# Single-residue swaps in an antibody Fv against a PepSY-like protein

The target was a PepSY-like domain-containing protein from Bacteroidota.

Target sequence: MKNEITLILVVFSMSYTQAQDVFTSKVPSVILNNFNLKYPKAKDVEWEKKGTNYQVEFELGWNKDHEIWYTPTGKIVKHKEDISKNKLPDKVQNVIKTNFKNYRVHDVERTSSHSYVVYKLDLNSLLNTDWDLVLDESGKILSKTRD

Starting Fv, with heavy (H:) and light (L:) chains each numbered sequentially: VH: EVKLHQSGAELVNPGASVKISCKAPGYSDEFNLYEWVKQRPGHGLEWIGEIFTDFGAINYNEKFKDKATFTADTSSNTAYMQLSSLTSDDSAVYYCAKYGPTYWGQGTTVTVSS VL: DIELTQSPSSMYASLGERVTITCKASQDVGKYLNWFQQKPGKSPKTLIYHASKLEDGVPSRFSGSGSGQDYSLIISSLEFEDMGIYYCLQRYGYSSTFGGGTKLELK

Computed backbone of the complex, before any changes:
């Protein structure tokens, strides 16, 4: 009974490890090299193919979640990351201070592409509706939706 | 080079509508920014607006807010611009572009007959 | 809307000449300014983004500079293929706007 259960768990674990190795081996080596050089401490790395691009999800220590989209030639198309609110651009912080008094900034997600950066914020209020806010680096509000 | 593919030229009557398509090759990223630009013959470039398909955000130039309507079909990597209530002033080449913009379509000529 | 004034509106230049085209914004645009080239009958081509960053595949003779309200596109040594119309675009405001264009012709 115990030996059969242990064998089943080992086989299942080996199959899981084998499947991930095969998927990673299908990622172009230029992408893997660029990724591993830049993010040597990445954890929980998962690769997917997204159309002609390759997407990786991973964690960096305190910075929680990252997602990167690569072209087949290893160029970064998009990078999505959780950041601390104190890393928001000054113009974005001023817009929040001016237009959303008594709101707390909760989760901050930075999305960057070639020539464009946007910030997605969760704004929480004790008395009123919470907001999902999207801004660019200049503080222009691109989206404001109720949570 | 990455190129956006736009639908073909349109010859339309005044008061009609036209819908221009813009197909991106082979990728569906979470962050998708499509921009639309107008150019009348012998004139400069004019920004119509943008759609962020990842956020559902649309920003129109005030001049075009009653003229243009943006939509997108993420399953086919295609953005659309509909122009309504067409007049001779709407005769132009219309471009789509992505990433602020980095990648351009070939342009779609719209001609409004009198 | 933020107005962009390009100078000059047109110019002649010789091969090998250093060319400078300017774009002045009606307010600070925080380096959210791009440069494009358009040849007759063709789509625009992106040259410079974020004031000074060179687009992939653009020759290194092109460069951009500036901050606040004042931006420049520089061609260090003019080549025949550089003839065309150049536009700036600001992406700082709610509505983006193009400059009026600068036509560059061979002397």
């Amino acid at each position: 009974m115990k030996n059969e259960i242990t064998l089943i768990l080992v086989v299942f674990s080996m199959s899981y490890t084998q499947a991930q190795d095969v998927f990673t081996s299908k990622v172009p080596s230029v992408i893997l090299n660029n990724f591993n050089l830049k993010y040597p401490k990445a954890k929980d790395v998962e690769w997917e193919k997204k159309g002609t691009n390759y997407q990786v999800e991973f964690e960096l220590g305190w910075n929680k979640d990252h997602e990167i989209w690569y072209t087949p030639t290893g160029k970064i198309v998009k990078h999505k990351e959780d950041i601390s609110k104190n890393k928001l651009p000054d113009k974005v912080q001023n817009v929040i201070k001016t237009n959303f008094k008594n709101y707390r900034v909760h989760d901050v997600e930075r999305t960057s592409s070639h020539s464009y950066v946007v910030y997605k914020l969760d704004l929480n209020s004790l008395l009123n509706t919470d907001w999902d806010l999207v801004l660019d680096e200049s503080g222009k509000i691109l989206s404001k939706t109720r949570d | 080079e990455v190129k956006l593919h736009q639908s073909g030229a349109e010859l339309v009557n005044p008061g009609a509508s036209v819908k221009i398509s813009c197909k991106a090759p082979g990728y569906s990223d979470e962050f998708n920014l499509y921009e639309w630009v107008k150019q009348r013959p012998g004139h400069g470039l004019e920004w119509i607006g943008e759609i962020f398909t990842d956020f559902g955000a649309i920003n129109y130039n005030e001049k075009f807010k009653d003229k243009a309507t943006f939509t997108a079909d993420t399953s086919s990597n295609t953005a659309y611009m509909q122009l309504s209530s067409l007049t001779s002033d709407d005769s132009a080449v219309y471009y789509c572009a992505k990433y602020g913009p980095t990648y351009w379509g070939q342009g779609t000529t719209v001609t409004v007959s009198s | 809307d933020i107005e962009l004034t390009q100078s000059p509106s047109s110019m002649y230049a010789s091969l090998g000449e250093r060319v400078t085209i300017t774009c002045k914004a009606s307010q600070d645009v925080g380096k959210y300014l791009n440069w494009f080239q358009q040849k007759p009958g063709k789509s625009p081509k992106t040259l410079i983004y974020h004031a000074s960053k060179l687009e992939d595949g653009v020759p290194s003779r092109f460069s951009g500079s500036g901050s606040g309200q004042d931006y420049s596109l520089i061609i260090s040594s003019l080549e025949f293929e550089d003839m065309g119309i150049y536009y700036c675009l600001q992406r700082y405001g709610y509505s983006s706007t193009f400059g009026g264009g600068t036509k560059l012709e061979l002397k």

All structures and binding effects described here were predicted by computation, and none was measured.

## Step 1: F to S at position H:55

H:F55, in CDR-H2, started out against target V118 and V134. Swapping it for serine was predicted to be harmful, so the starting design stayed.

The variant could not be placed reliably on the target, leaving its contacts unknown. A small polar side chain was probably a poor substitute for a ring covering two valines.

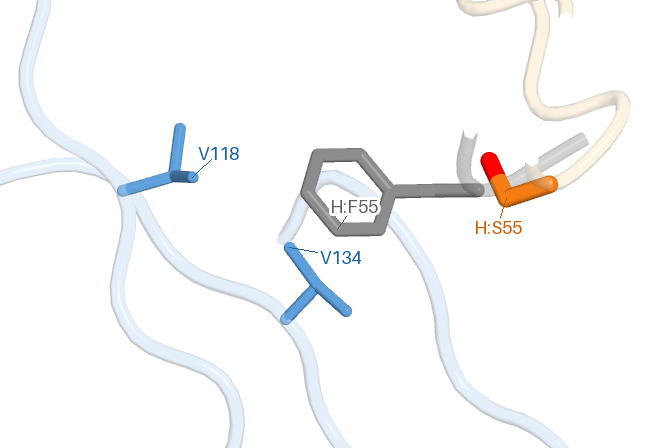
F to S at position H:55, overlaid on the earlier pose, with the old side chain in gray, the new one in orange, and target V118 and V134 in blue. Dashes in these pictures mark polar contacts in a single prediction; the text follows the consensus of the predictions, so the two can differ.

## Step 2: Y to Q at position L:32

In CDR-L1, L:Y32 lay against target E137 and hydrogen-bonded to it. Glutamine was predicted to be harmless but offered no advantage, and it was not kept.

L:Q32 only grazed target S138. Since the E137 contacts disappeared at no evident cost, the tyrosine's hydrogen bond probably contributed little.

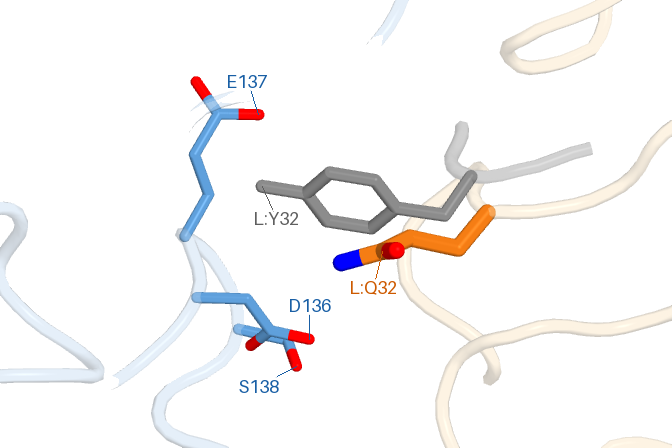
Y to Q at position L:32, beside target D136, E137 and S138.

## Step 3: D to Y at position H:29

H:D29, in CDR-H1, rested on target W69. The tyrosine variant was far superior by the score and became the best design so far.

H:Y29 sat against target N53 and V77 and made a backbone hydrogen bond to target K78. Elsewhere, L:Y94 gained a hydrogen bond to the backbone of target I141. The benefit could have come from the ring itself or from a better seating of the whole Fv.

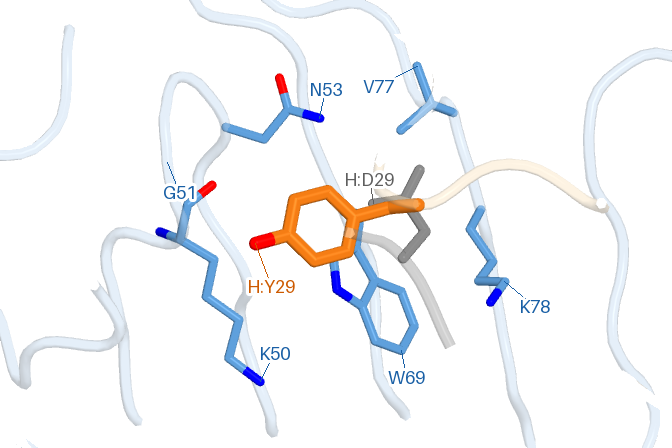
D to Y at position H:29, with target residues including N53, W69, V77 and K78.

## Step 4: Y to S at position L:94

L:Y94, in CDR-L3, touched target K140 and I141 and hydrogen-bonded to the latter's backbone. Serine was inferior by the score, so tyrosine remained.

L:S94 hardly reached target K140, and L:G93 lost its backbone hydrogen bond to that lysine. New contacts from H:F55 to target S143 and from H:Y99 to target S113 did not compensate. Serine kept a hydroxyl but probably lacked the reach and surface to hold this loop against the target.

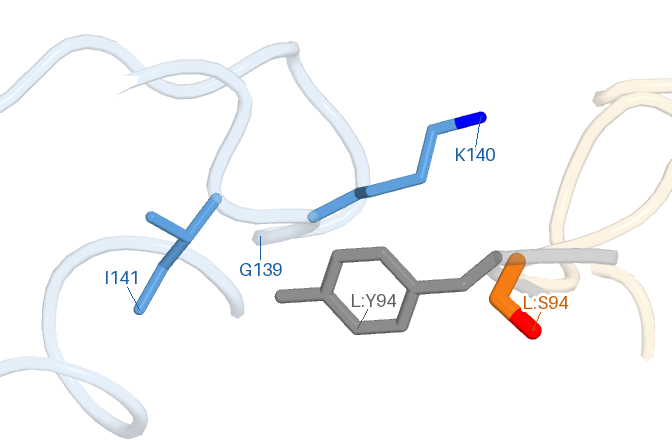
Y to S at position L:94, near target G139, K140 and I141.

## Step 5: G to Q at position L:93

Next door, L:G93 used its backbone to hydrogen-bond with target K140. The swap to glutamine was predicted to be very harmful and was dropped.

No trustworthy model of the complex emerged. Glycine allows tight approaches and backbone angles that other residues disfavor, and the loop may have depended on either property.

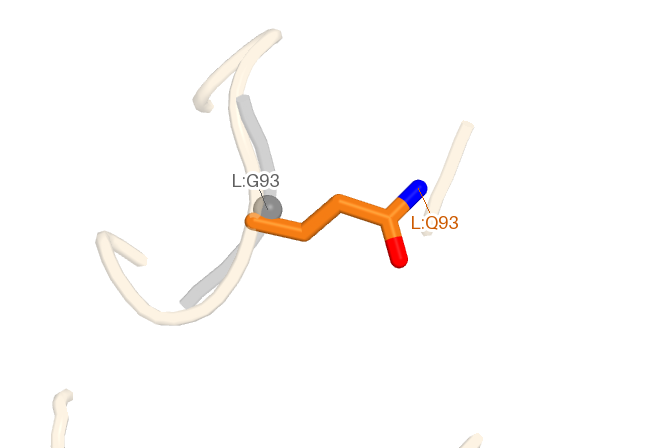
G to Q at position L:93, overlaid on the earlier pose, with no target residue near enough to draw.

## Step 6: F to R at position H:52

H:F52, in CDR-H2, nestled against target Y116, V118 and L142. By the score, arginine was inferior, and the best design so far stood.

H:R52 still touched target Y116 and L142, adding a hydrogen bond to the former and a salt bridge to target D136. However, it left target V118 and brought a positive charge close to target K140. H:Y29 also lost target N53, while L:Y94 traded its bond to target I141 for a backbone bond to K140. The new polar contacts apparently did not repay the lost hydrophobic packing and the nearby like charge.

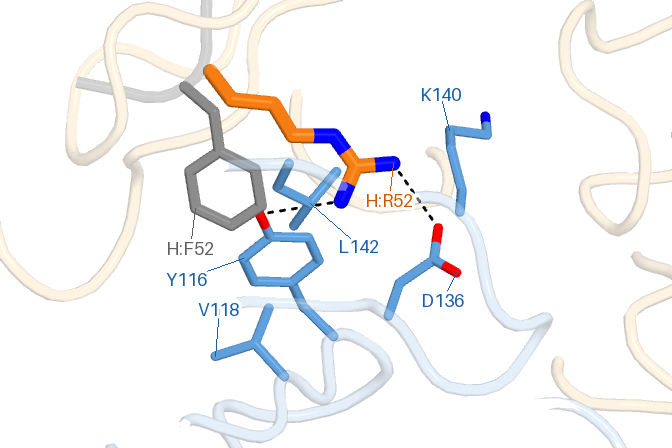
F to R at position H:52, among target Y116, V118, D136, K140 and L142.

## Step 7: Y to L at position H:99

By this stage, H:Y99 in CDR-H3 only brushed target S115. Leucine was predicted to be helpful and was carried forward alongside H:Y29.

H:L99 had no consistent partner on the target, so the contacts did not explain the gain. A better fit within the antibody was one possibility.

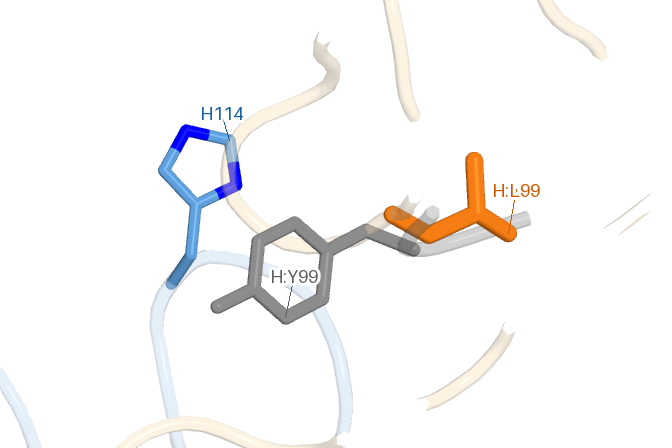
Y to L at position H:99, shown with target H114.

## Step 8: F to Y at position H:31

H:F31, in CDR-H1, spanned target T111, S112, S113, Y116 and V118. Tyrosine added just a hydroxyl, yet it was far inferior by the score and was discarded.

H:Y31 retained target T111, Y116 and V118 but lost both serines. L:R91 no longer sat near the like charge of target K140, which did not rescue the design. The site may have had no good way to accommodate the hydroxyl, forcing the ring to shift.

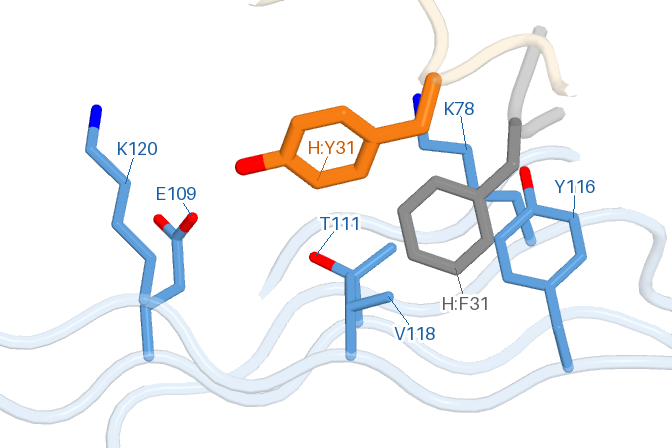
F to Y at position H:31, with the old binder overlaid on the new pose and target residues including T111, Y116 and V118.

## Step 9: Y to F at position L:32

L:Y32 now leaned on target E137 and S138, without its initial hydrogen bond. Removing its hydroxyl was predicted to be helpful, and L:F32 joined H:Y29 and H:L99 in the best design so far.

The ring kept both contacts and also reached target K91, although L:Y49 lost touch with target H114. Lysine and glutamate have nonpolar stretches in their side chains, and phenylalanine plausibly lay against these without the cost of taking a hydroxyl out of water.

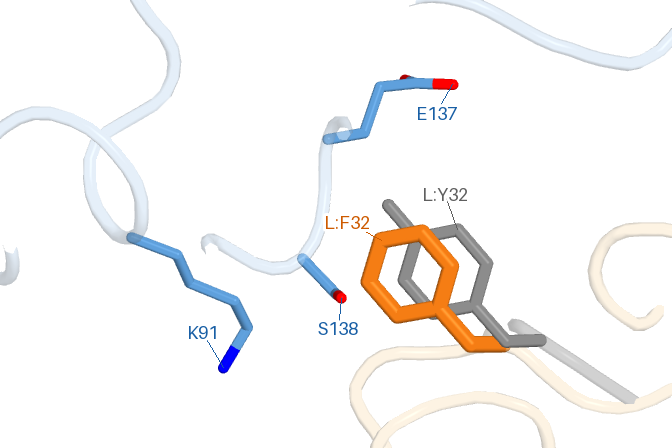
Y to F at position L:32, next to target K91, E137 and S138.

## Step 10: P to L at position H:101

H:P101, in CDR-H3, sat against target H114. Putting leucine there gave a design that was inferior by the score, so proline stayed.

H:L101 made no lasting contact with the target, and L:Y94 exchanged its bond to target I141 for a backbone bond to K140. Proline's rigid ring may have both shaped the loop and supplied a surface for the histidine.

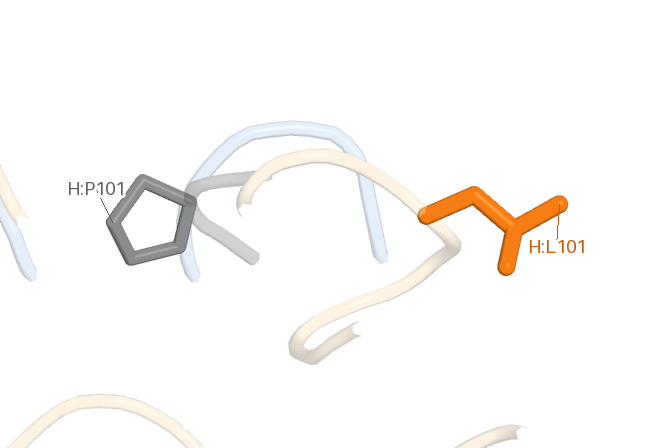
P to L at position H:101, with the old binder superimposed on the new pose and no target residue within drawing range.

## Step 11: F to G at position L:32

L:F32 bridged target K91, E137 and S138. Deleting its side chain was predicted to be very harmful, and phenylalanine was retained.

L:G32 held no stable target contact. H:F31 also lost target Y116 and L:Y94 lost its bond to target I141, though L:R91 picked up target Y116. Because glutamine had earlier matched tyrosine, the missing ring was probably only part of the trouble. Glycine may also have left a gap or loosened the loop.

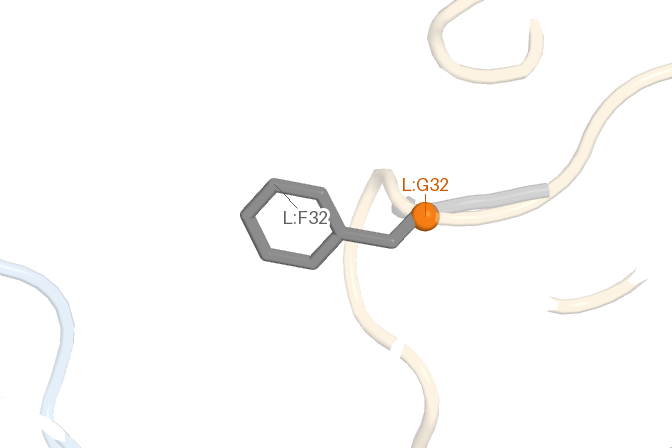
F to G at position L:32, with the old binder placed on the new pose and no target residue close enough to show.

## Step 12: L to Y at position H:33

H:L33, in CDR-H1, touched target Y116. The tyrosine variant came out far inferior by the score and was set aside.

H:Y33 still met target Y116, and L:Y92 even gained a backbone hydrogen bond to target S138, so the contacts left the drop unexplained. The bulkier ring may have crowded its neighbors.

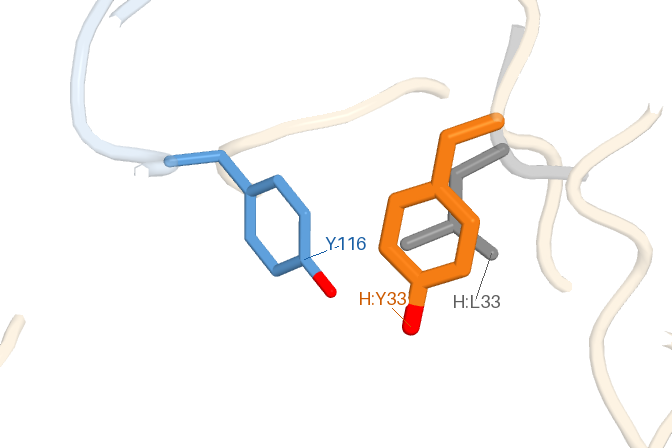
L to Y at position H:33, alongside target Y116.

## Step 13: Y to D at position H:29

H:Y29 now contacted target N53, W69 and V77, with its backbone bonded to target K78. Restoring the original aspartate was predicted to be harmless, with no real change either way, and the best design so far kept tyrosine.

H:D29 rested on target W69, hydrogen-bonded to target N53 and preserved the backbone bond to target K78. It had made neither bond in the starting design. This suggested that the large gain in step 3 owed more to how the Fv was seated than to the ring's own contacts, and that the later design could hold that seating with either residue.

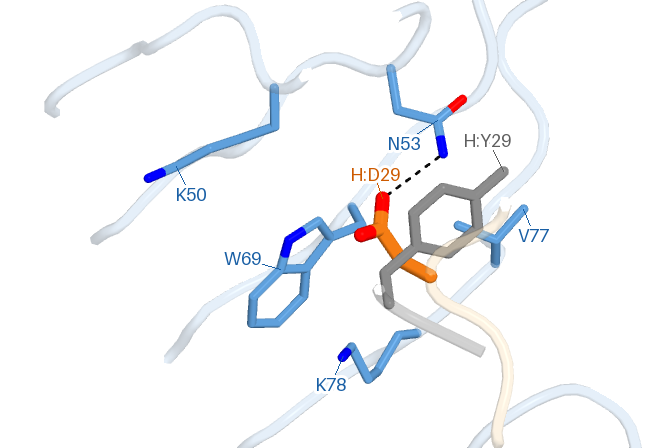
Y to D at position H:29, surrounded by target K50, N53, W69, V77 and K78.

## Step 14: F to I at position H:55

H:F55 covered target V118, V134 and L142. Isoleucine was predicted to be harmful and was not adopted.

H:I55 reached only target L142, and H:A57 lost its own contact with that leucine. Taken with the serine result, this implied that the patch called for a ring's reach and breadth as well as hydrophobic character.

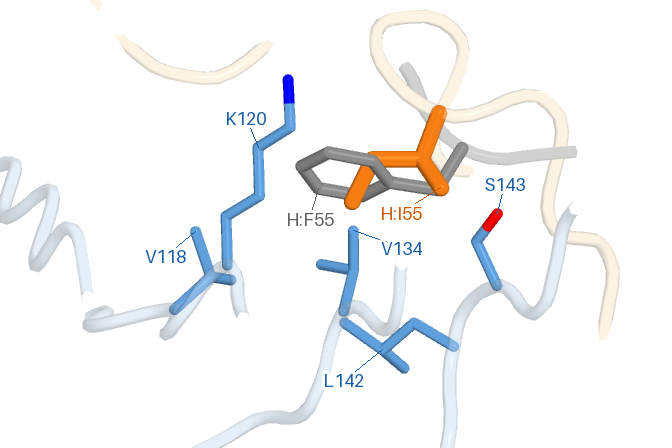
F to I at position H:55, with target residues including V118, V134 and L142.

## The final design and what the target wants

The best design overall combined D to Y at position H:29, Y to L at position H:99 and Y to F at position L:32. It was far superior to the start by the score, and its interface was modelled with moderate confidence.

Final sequence: VH: EVKLHQSGAELVNPGASVKISCKAPGYSYEFNLYEWVKQRPGHGLEWIGEIFTDFGAINYNEKFKDKATFTADTSSNTAYMQLSSLTSDDSAVYYCAKLGPTYWGQGTTVTVSS VL: DIELTQSPSSMYASLGERVTITCKASQDVGKFLNWFQQKPGKSPKTLIYHASKLEDGVPSRFSGSGSGQDYSLIISSLEFEDMGIYYCLQRYGYSSTFGGGTKLELK

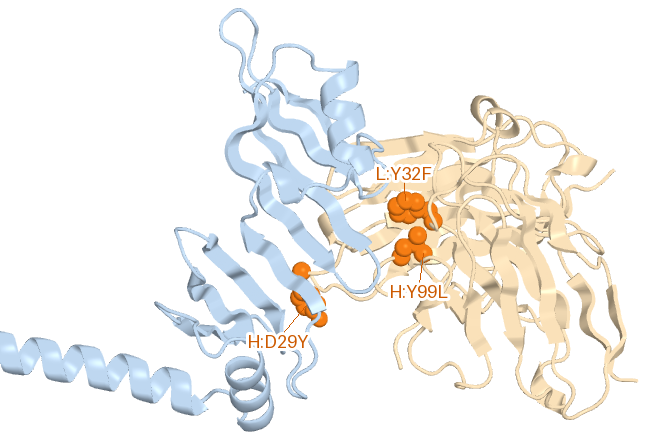
The whole final complex, with the target in pale blue, the binder in pale orange and the side chains that differ from the start as orange spheres.

The predictions favored phenylalanines at H:31, H:52 and H:55 over the target strands bearing Y116, V118, V134 and L142, with leucine preferred to tyrosine at H:33. On the light chain, they favored L:F32 against target K91, E137 and S138, glycine at L:93, and L:Y94 reaching target K140 and the backbone of I141. CDR-H3 did best with H:L99 and H:P101. In the final background, H:29 accepted tyrosine or aspartate, both with a backbone bond to target K78.

The changes to avoid, by the same predictions, were added charge or hydroxyls on the hydrophobic patch, smaller side chains at H:55 or L:94, glycine at L:32, and bulkier replacements for L:G93 or H:P101. Extra polar contacts did not guarantee better predicted binding, and preserving the aromatic packing on the hydrophobic patch was the safer choice.